The starting design is a 117-residue nanobody modelled against an antitoxin SocA-like Panacea domain-containing protein from Ponticaulis sp., possibly just one domain of it. All structures and effects described here are computed predictions, and none has been confirmed by experiment.

Target sequence: MRVKVPHKPIHVANAFLWKANQDGVCDIDKLKIQKLIYCLHGWTLATSGEPVVGELYQAWPYGPVLDSIYYATKRFPHNHITHFFDEFDPVDESRKAFMVGADDKGFWEVFDRVWDRYKCFSGLQLSALTHADGTPWSITRAKNETYIPNELIRDHFVSLAGGVVGA

Starting nanobody: QVQLVESGGGLVQSGDSLRLSCTASGRTDDIFFAGWYRQAPGKRRELVADIYDKQPPRYADSVKGRFTISRDNTKDTVYLQMNSLKPEDTAVYYCNADPDDFDTDYWGKGTQVTVSS

A model of the two together, with the target as the first chain:
Amino acid sequence: MRVKVPHKPIHVANAFLWKANQDGVCDIDKLKIQKLIYCLHGWTLATSGEPVVGELYQAWPYGPVLDSIYYATKRFPHNHITHFFDEFDPVDESRKAFMVGADDKGFWEVFDRVWDRYKCFSGLQLSALTHADGTPWSITRAKNETYIPNELIRDHFVSLAGGVVGA
Amino acid sequence: QVQLVESGGGLVQSGDSLRLSCTASGRTDDIFFAGWYRQAPGKRRELVADIYDKQPPRYADSVKGRFTISRDNTKDTVYLQMNSLKPEDTAVYYCNADPDDFDTDYWGKGTQVTVSS
């Protein structure tokens, strides 16, 4: 089963926040949320060939970052994320939090594997894994480019699936 | 730790210019993001402009072409030049810095900008 449609990054972030609440994981901070989505994006590319999010990753000094998630987290006065990300719904003129629907079985299959693999890492540990030499981030930084191509991310995670552990 | 102090706010008329300054002190050698945010009464804090590492500055659509962000690393100071001010620009303006570790955002206490018609 493959992911057919890219999701908004904040909907994916809300899926992780929801799962963290269910599992009693209370250390989701700004850095960890960025890296969890990155890992999901990479494994989705590797397993289905399609991106889980429609926004391209940027090669920031601290690793791969979604710009939309960075700015969404600025509303929080500290590094921990304490609320779902909301957005304006013009239909009823209110702010609502959305996440990926339960019926997207392809999304949740990869999501559950990613969550189980990475939920116990800190944001700093995940950042260290995505900073390593030979990662899509390091290659993009070496070229002095802003955006990390999805193809580069896909190839990296495909190589992890055929070999020894990494992210 | 990093401490941020904003200055340069005030009361001006529509069409005027102001220059905001944000001076950082403490451990400032690894600051690679600096930005200006604003909050009007009853509204959420919103991005105005930021400087990201070596990339071109970015601006909110509402200020593009009118505002310019710049940085003087010798003074650990970030500036916001605000031209052609409108009443809609009335807000408290906050300086924000992101050090390398992402563990702590630093925010100034804010400076009031009021634009009368």

Residues are numbered sequentially along each chain, not by an antibody scheme. The nanobody sits against a target loop carrying W60, P61 and Y62 and a helical stretch carrying D67, Y70, Y71 and K74. CDR1 lays F32 and F33 against the loop, CDR2 reaches both loop and helix, and the acidic CDR3 meets target Y62, Y70, N79, K30 and K74. The framework takes part too: its Y37 rests on target K74 and its L47 on target Y71, while its R44 pairs with target D86 near the like charges of target R75 and R95. This design is the current lead at the outset.

The first mutant changes D to Q at position 50 in CDR2, where the aspartate hydrogen bonds to target Y71. Predicted affinity falls. The model cannot place the mutant reliably, so there are no new contacts to read. Glutamine is longer and neutral, and may be a poorer partner for the tyrosine hydroxyl. D50 stays.

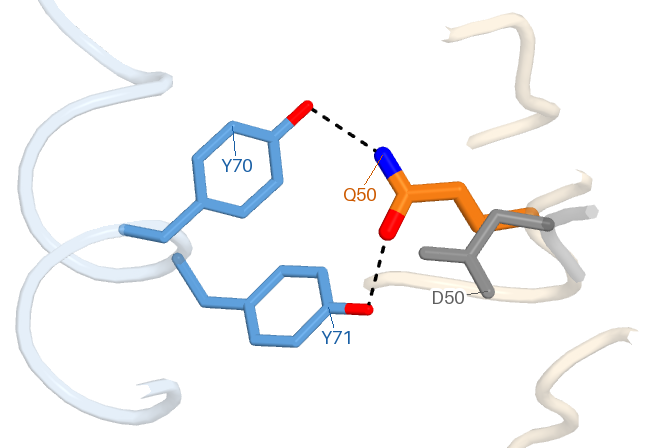
D to Q at position 50 near target Y70 and Y71, with the old side chain in gray, the new one in orange and target residues in blue. The close-ups each come from a single predicted structure, whose polar contacts are dashed; the description keeps to bonds found in a majority of the models.

The next mutant combines D to F at position 50, Y to F at position 52 and N to Y at position 96. D50 bonds to target Y71, and N96 in CDR3 bonds to target K74. Y52 lies against target W60 and P61, hydrogen bonding to W60 and to the backbone of A59 and W60. The mutant is predicted to bind worse, and its placement is uncertain. Both phenylalanines lack hydrogen-bonding groups and the tyrosine adds bulk, so any of the three could be responsible. None is kept.

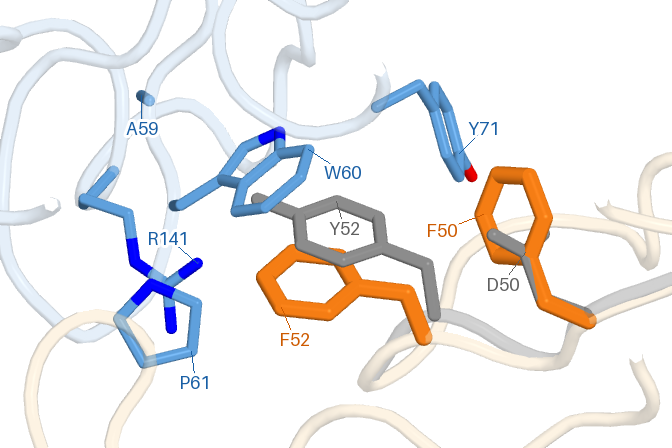
Y to F at position 52 and D to F at position 50, laid onto the earlier pose beside target A59, W60, P61, Y71 and R141.

D to G at position 53 removes a CDR2 side chain that touches target P61 and forms a salt bridge with target R141. The replacement is expected to hurt binding and is dropped. No dependable pose emerges. Glycine gives up the side-chain contacts and may also loosen the CDR2 turn, but the two effects cannot be separated.

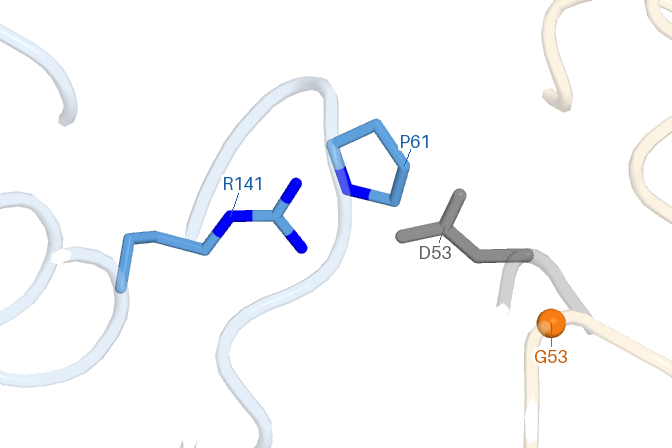
D to G at position 53 beside target P61 and R141.

Another mutant carries Y to M at position 52, R to L at position 58 and D to Y at position 98. Y52 holds the target's W60 loop, R58 pairs with target D67 while bonding to and lying against target Y71, and D98 bonds to and touches target Y70. Predicted affinity falls sharply, and the complex has no well-defined arrangement. Stripping polar groups and charges from several anchors at once is a plausible cause, though no single replacement can be blamed. The current lead stands.

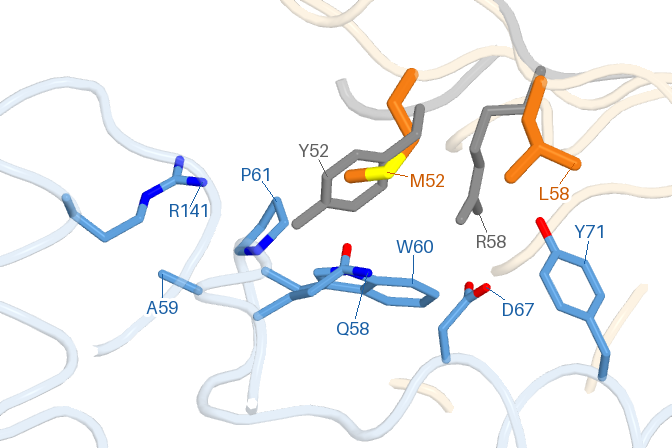
Y to M at position 52 and R to L at position 58, laid onto the earlier pose near target W60, P61, D67 and Y71.

F to Y at position 33 comes together with R to I at position 58. F33 rests on target W60, and R58 engages target D67 and Y71. The pair is predicted to impair binding and is discarded, again without a trustworthy pose. Isoleucine cannot form a salt bridge with D67, and the added hydroxyl at 33 may fit poorly beside the tryptophan.

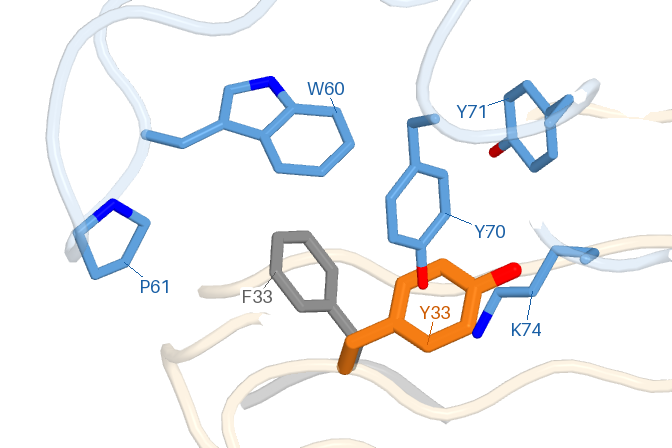
F to Y at position 33, laid onto the earlier pose among target W60, P61, Y70, Y71 and K74.

D to E at position 50 lengthens the side chain that bonds to target Y71 while keeping its charge. This mutant is predicted to bind worse, and the model does not settle on a pose. Since glutamate and glutamine both fall short, charge alone seems insufficient, and the short reach of aspartate probably matters. D50 is retained.

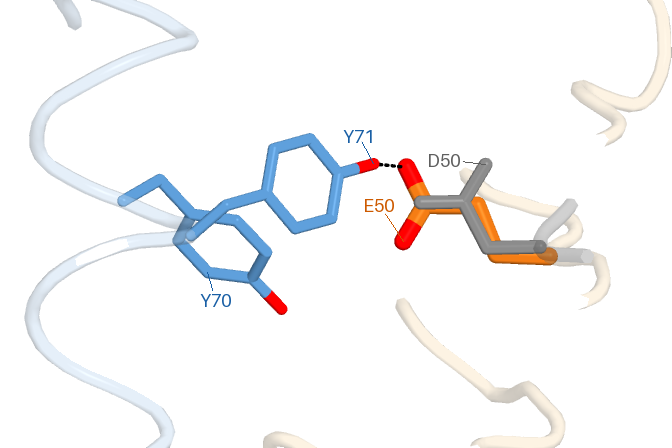
D to E at position 50 near target Y70 and Y71.

Y to R at position 52 exchanges the ring that contacts the target's A59 to P61 stretch for a long, positive side chain. Predicted affinity rises, and the mutant becomes the current lead. R52 forms a salt bridge with target D67 in place of the tyrosine's contacts. Nearby, nanobody F32 gains contact with target W60, D50 with target Y71 and D100 with target P61. The extra charge pairing and closer fit probably account for the gain. Nanobody D53 loses its salt bridge with target R141, so that link is evidently dispensable here.

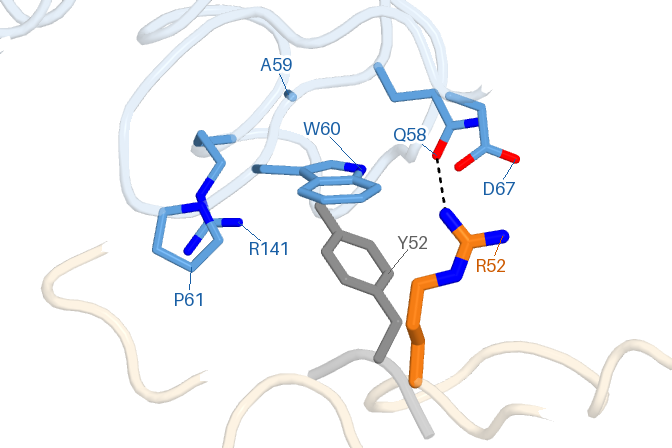
Y to R at position 52 with target Q58, A59, W60, P61, D67 and R141.

In CDR3, D to L at position 98 is paired with D to S at position 103. D98 is the partner of target Y70, and D103 bonds through its backbone to target N79. The mutant is predicted to bind far worse and cannot be positioned with any certainty. Serine could in principle keep a backbone bond, whereas leucine cannot accept one from the tyrosine hydroxyl. That points toward position 98 without isolating it. Both aspartates stay for now.

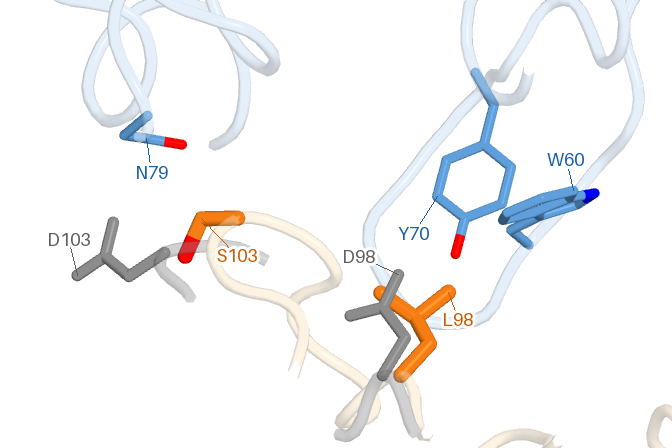
D to L at position 98 and D to S at position 103 near target W60, Y70 and N79.

N to K at position 96 alters the residue that hydrogen bonds to target K74. Predicted affinity falls steeply, leaving no reliable pose. The likely reason is that lysine cannot accept that bond and brings a positive charge up to another lysine. N96 remains.

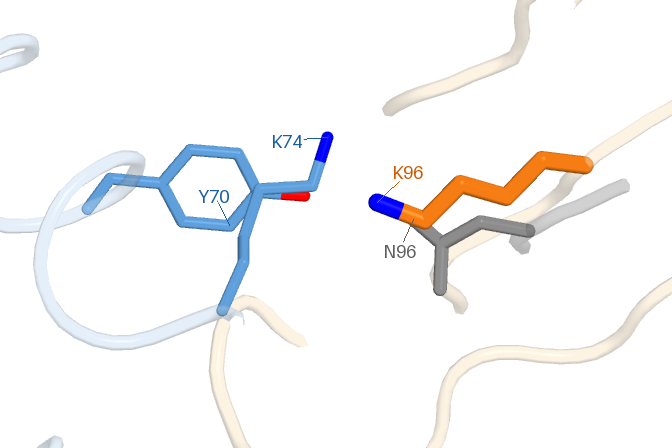
N to K at position 96 beside target Y70 and K74.

Three CDR3 replacements follow together: F to G at position 102, D to V at position 103 and D to E at position 105. In the current lead, F102 lies against target K30, L31 and Y62, the backbone of D103 bonds to target N79, and D105 forms salt bridges with target K30 and K74. The combination is predicted to boost binding and is carried forward. G102 and V103 only graze the target, while E105 keeps both salt bridges and also lies along K74. Nanobody D98 trades close contact with the Y70 ring for a salt bridge to K74, and framework R45 bonds to the K74 backbone. A tighter hold on this target lysine may explain the gain, with the credit shared among the three.

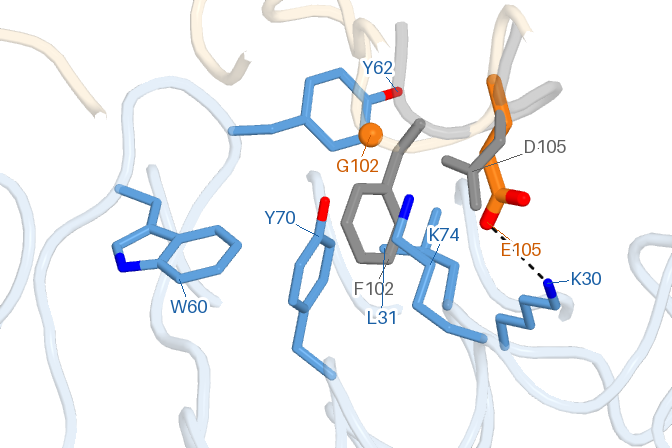
F to G at position 102 and D to E at position 105 with target K30, L31, W60, Y62, Y70 and K74.

The next mutant has F to Y at position 32, F to Y at position 33 and N to T at position 96. F32 now touches target W60 and P61, F33 touches target W60, Y70 and Y71, and N96 bonds to target K74. Together they are predicted to diminish binding and are not kept. Y32 preserves its contacts, T96 still bonds to K74 and touches it as well, and nanobody Q55 gains contact with target T146. However, Y33 reaches only Y70, nanobody D50 loses its hold on Y71, and R45 loses its bond to K74. Tyrosine at 33 may disturb this aromatic cluster, although it has not been tested alone.

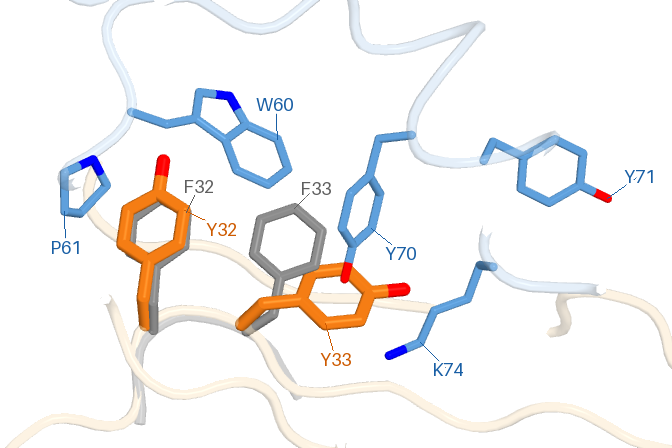
F to Y at positions 33 and 32 among target W60, P61, Y70, Y71 and K74.

Q to K at position 55 changes a CDR2 residue that only brushes target Q58 and T146. Predicted affinity is essentially unchanged. K55 hydrogen bonds to T146, and framework Y37 and R44 pick up contacts with target Y71 and R95. A bond at the rim, competing with water, probably adds little. The current lead keeps Q55.

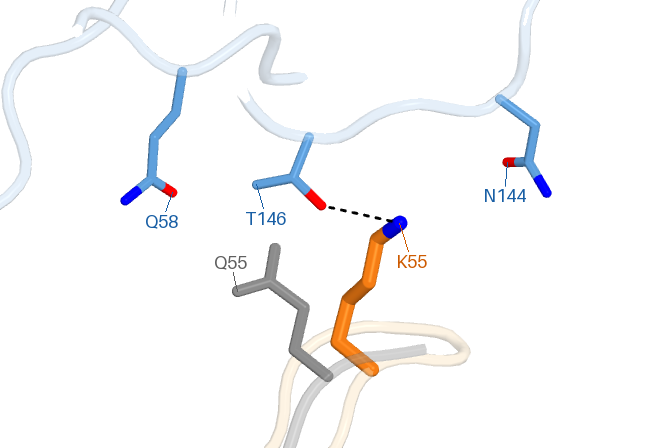
Q to K at position 55 near target Q58, N144 and T146.

F to M at position 33 replaces the ring set among target W60, Y70 and Y71. The replacement is predicted to improve binding, making this mutant the current lead. M33 touches W60 and Y70 but no longer Y71, so the contacts alone do not explain the gain. A slimmer hydrophobic chain may fit between the target's rings more easily.

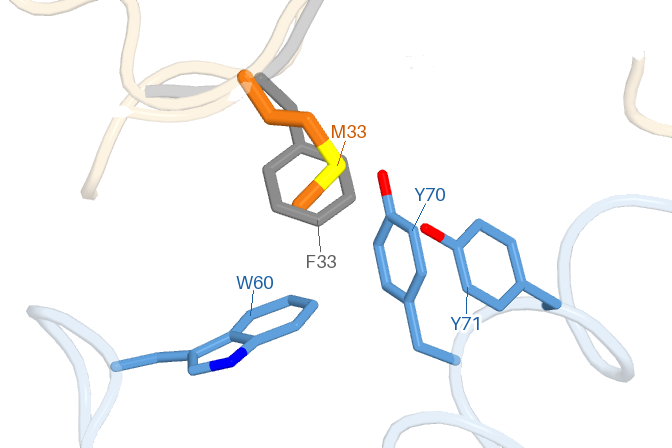
F to M at position 33 with target W60, Y70 and Y71.

P to L at position 99 involves a CDR3 residue that now has no consistent contact with the target. The mutant is predicted to bind about as well as before. L99 makes only glancing contact with target Y62, probably too little to matter, and P99 stays.

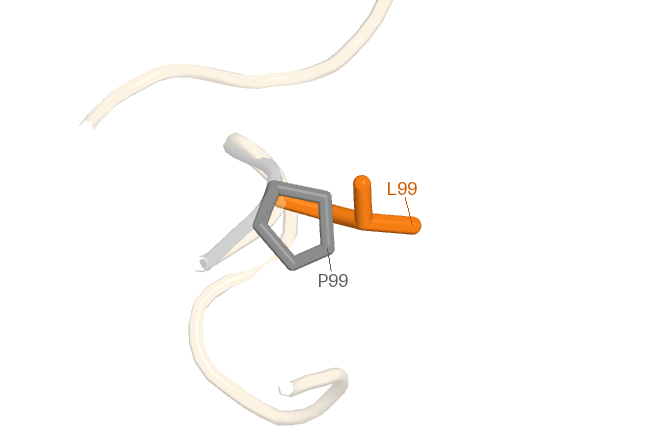
P to L at position 99, with no target residue close enough to be drawn.

M to R at position 33, R to K at position 58 and G to F at position 102 are tried together. M33 touches target W60 and Y70, R58 pairs with target D67 and rests on Y71, and G102 skims target L31 and Y62. The set is expected to hurt binding and is left behind. R33 keeps the ring contacts and bonds to Y71, and F102 spreads across target K30, L31, Q34, V65 and Y70. K58 stays on Y71 without the D67 salt bridge. Nanobody R52 loses target W60 and Q58, and Q55 shifts its bond from target T146 to Y147. The new contacts may come at the expense of CDR2's fit, perhaps because of a charge or extra bulk among the rings.

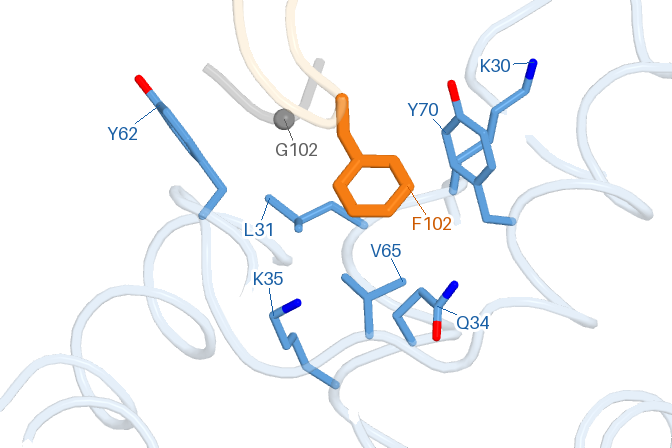
G to F at position 102 with target K30, L31, Q34, K35, Y62, V65 and Y70.

R to N at position 52 accompanies R to F at position 58. Both arginines form salt bridges with target D67. R52 also bonds to target Q58 and Y71 and lies against W60, while R58 rests on Y71. Predicted affinity falls heavily, and no credible pose is found. Leaving D67 without either positive partner is the likely cause, and neither replacement is adopted.

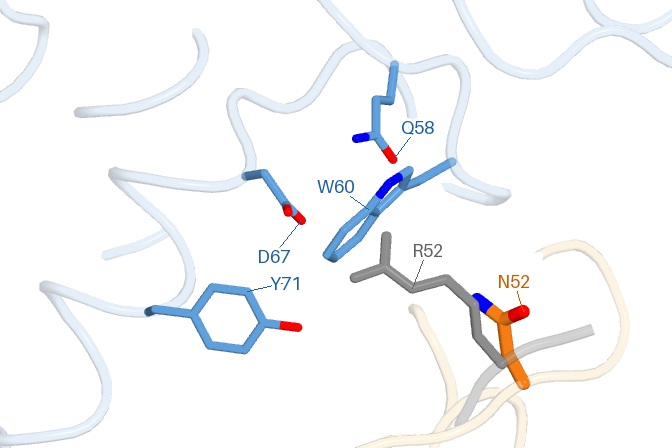
R to N at position 52, laid onto the earlier pose near target Q58, W60, D67 and Y71.

M to I at position 33 is combined with R to K at position 58. M33 sits against target W60 and Y70, and R58 engages target D67 and Y71. The mutant is predicted to bind better and becomes the current lead. I33 and K58 keep those same contacts, this time including the D67 salt bridge. Nanobody R52 and Q55 lose their bonds to target Q58 and T146, and W107 leaves target K74. The contacts do not account for the gain. The more rigid isoleucine may help, but neither replacement is isolated.

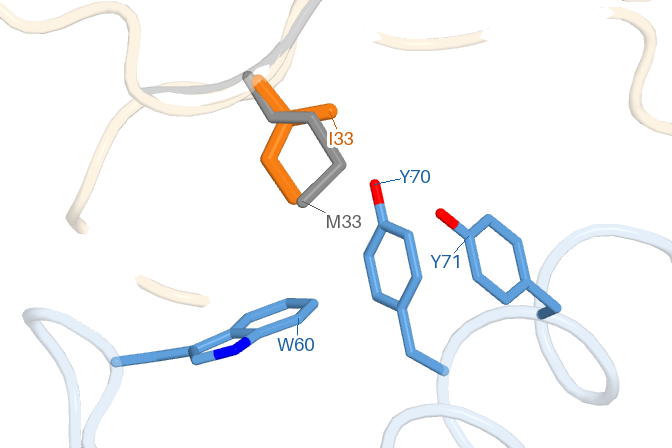
M to I at position 33 with target W60, Y70 and Y71.

This mutant is the best design overall, with a confidently modelled interface and predicted binding far better than the start. It carries I33, R52, K58, G102, V103 and E105.

Final nanobody: QVQLVESGGGLVQSGDSLRLSCTASGRTDDIFIAGWYRQAPGKRRELVADIRDKQPPKYADSVKGRFTISRDNTKDTVYLQMNSLKPEDTAVYYCNADPDDGVTEYWGKGTQVTVSS

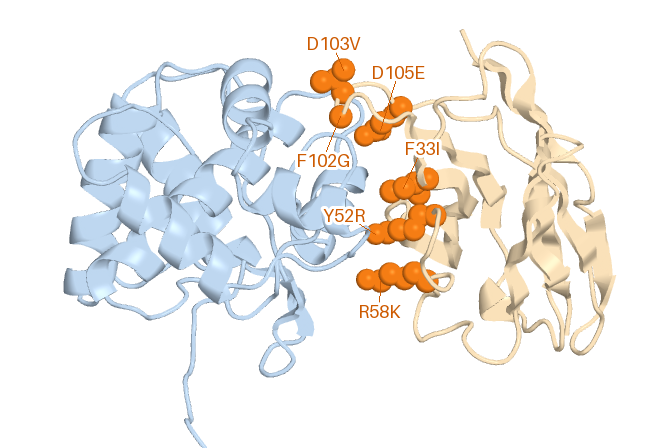
The whole final complex, with the target in pale blue, the nanobody in pale orange and side chains that differ from the start as orange spheres.

The predictions favor a binder that covers the target's aromatic cluster and matches the charges on either side. Against target W60 and Y70, they prefer a hydrophobic, non-aromatic side chain at nanobody position 33, methionine or isoleucine, with F32 covering target W60 and P61. Target D67 is best met by positive residues, arginine at 52 and lysine or arginine at 58. Target Y71 favors the short aspartate at 50. Around target K74 and K30, the favored set is a neutral hydrogen-bond acceptor at 96, aspartate at 98, which also bonds to target Y70, and an acid at 105, with glutamate arriving alongside G102 and V103.

The predictions argue against a longer side chain at 50, a positive charge at 96 and glycine at 53. On the weaker evidence of combined replacements, they also disfavor tyrosine or arginine at 33, an uncharged residue at 58 and loss of the acid at 98. Position 102 needs no large ring, and the replacements tried at 55 and 99 leave predicted affinity about where it was.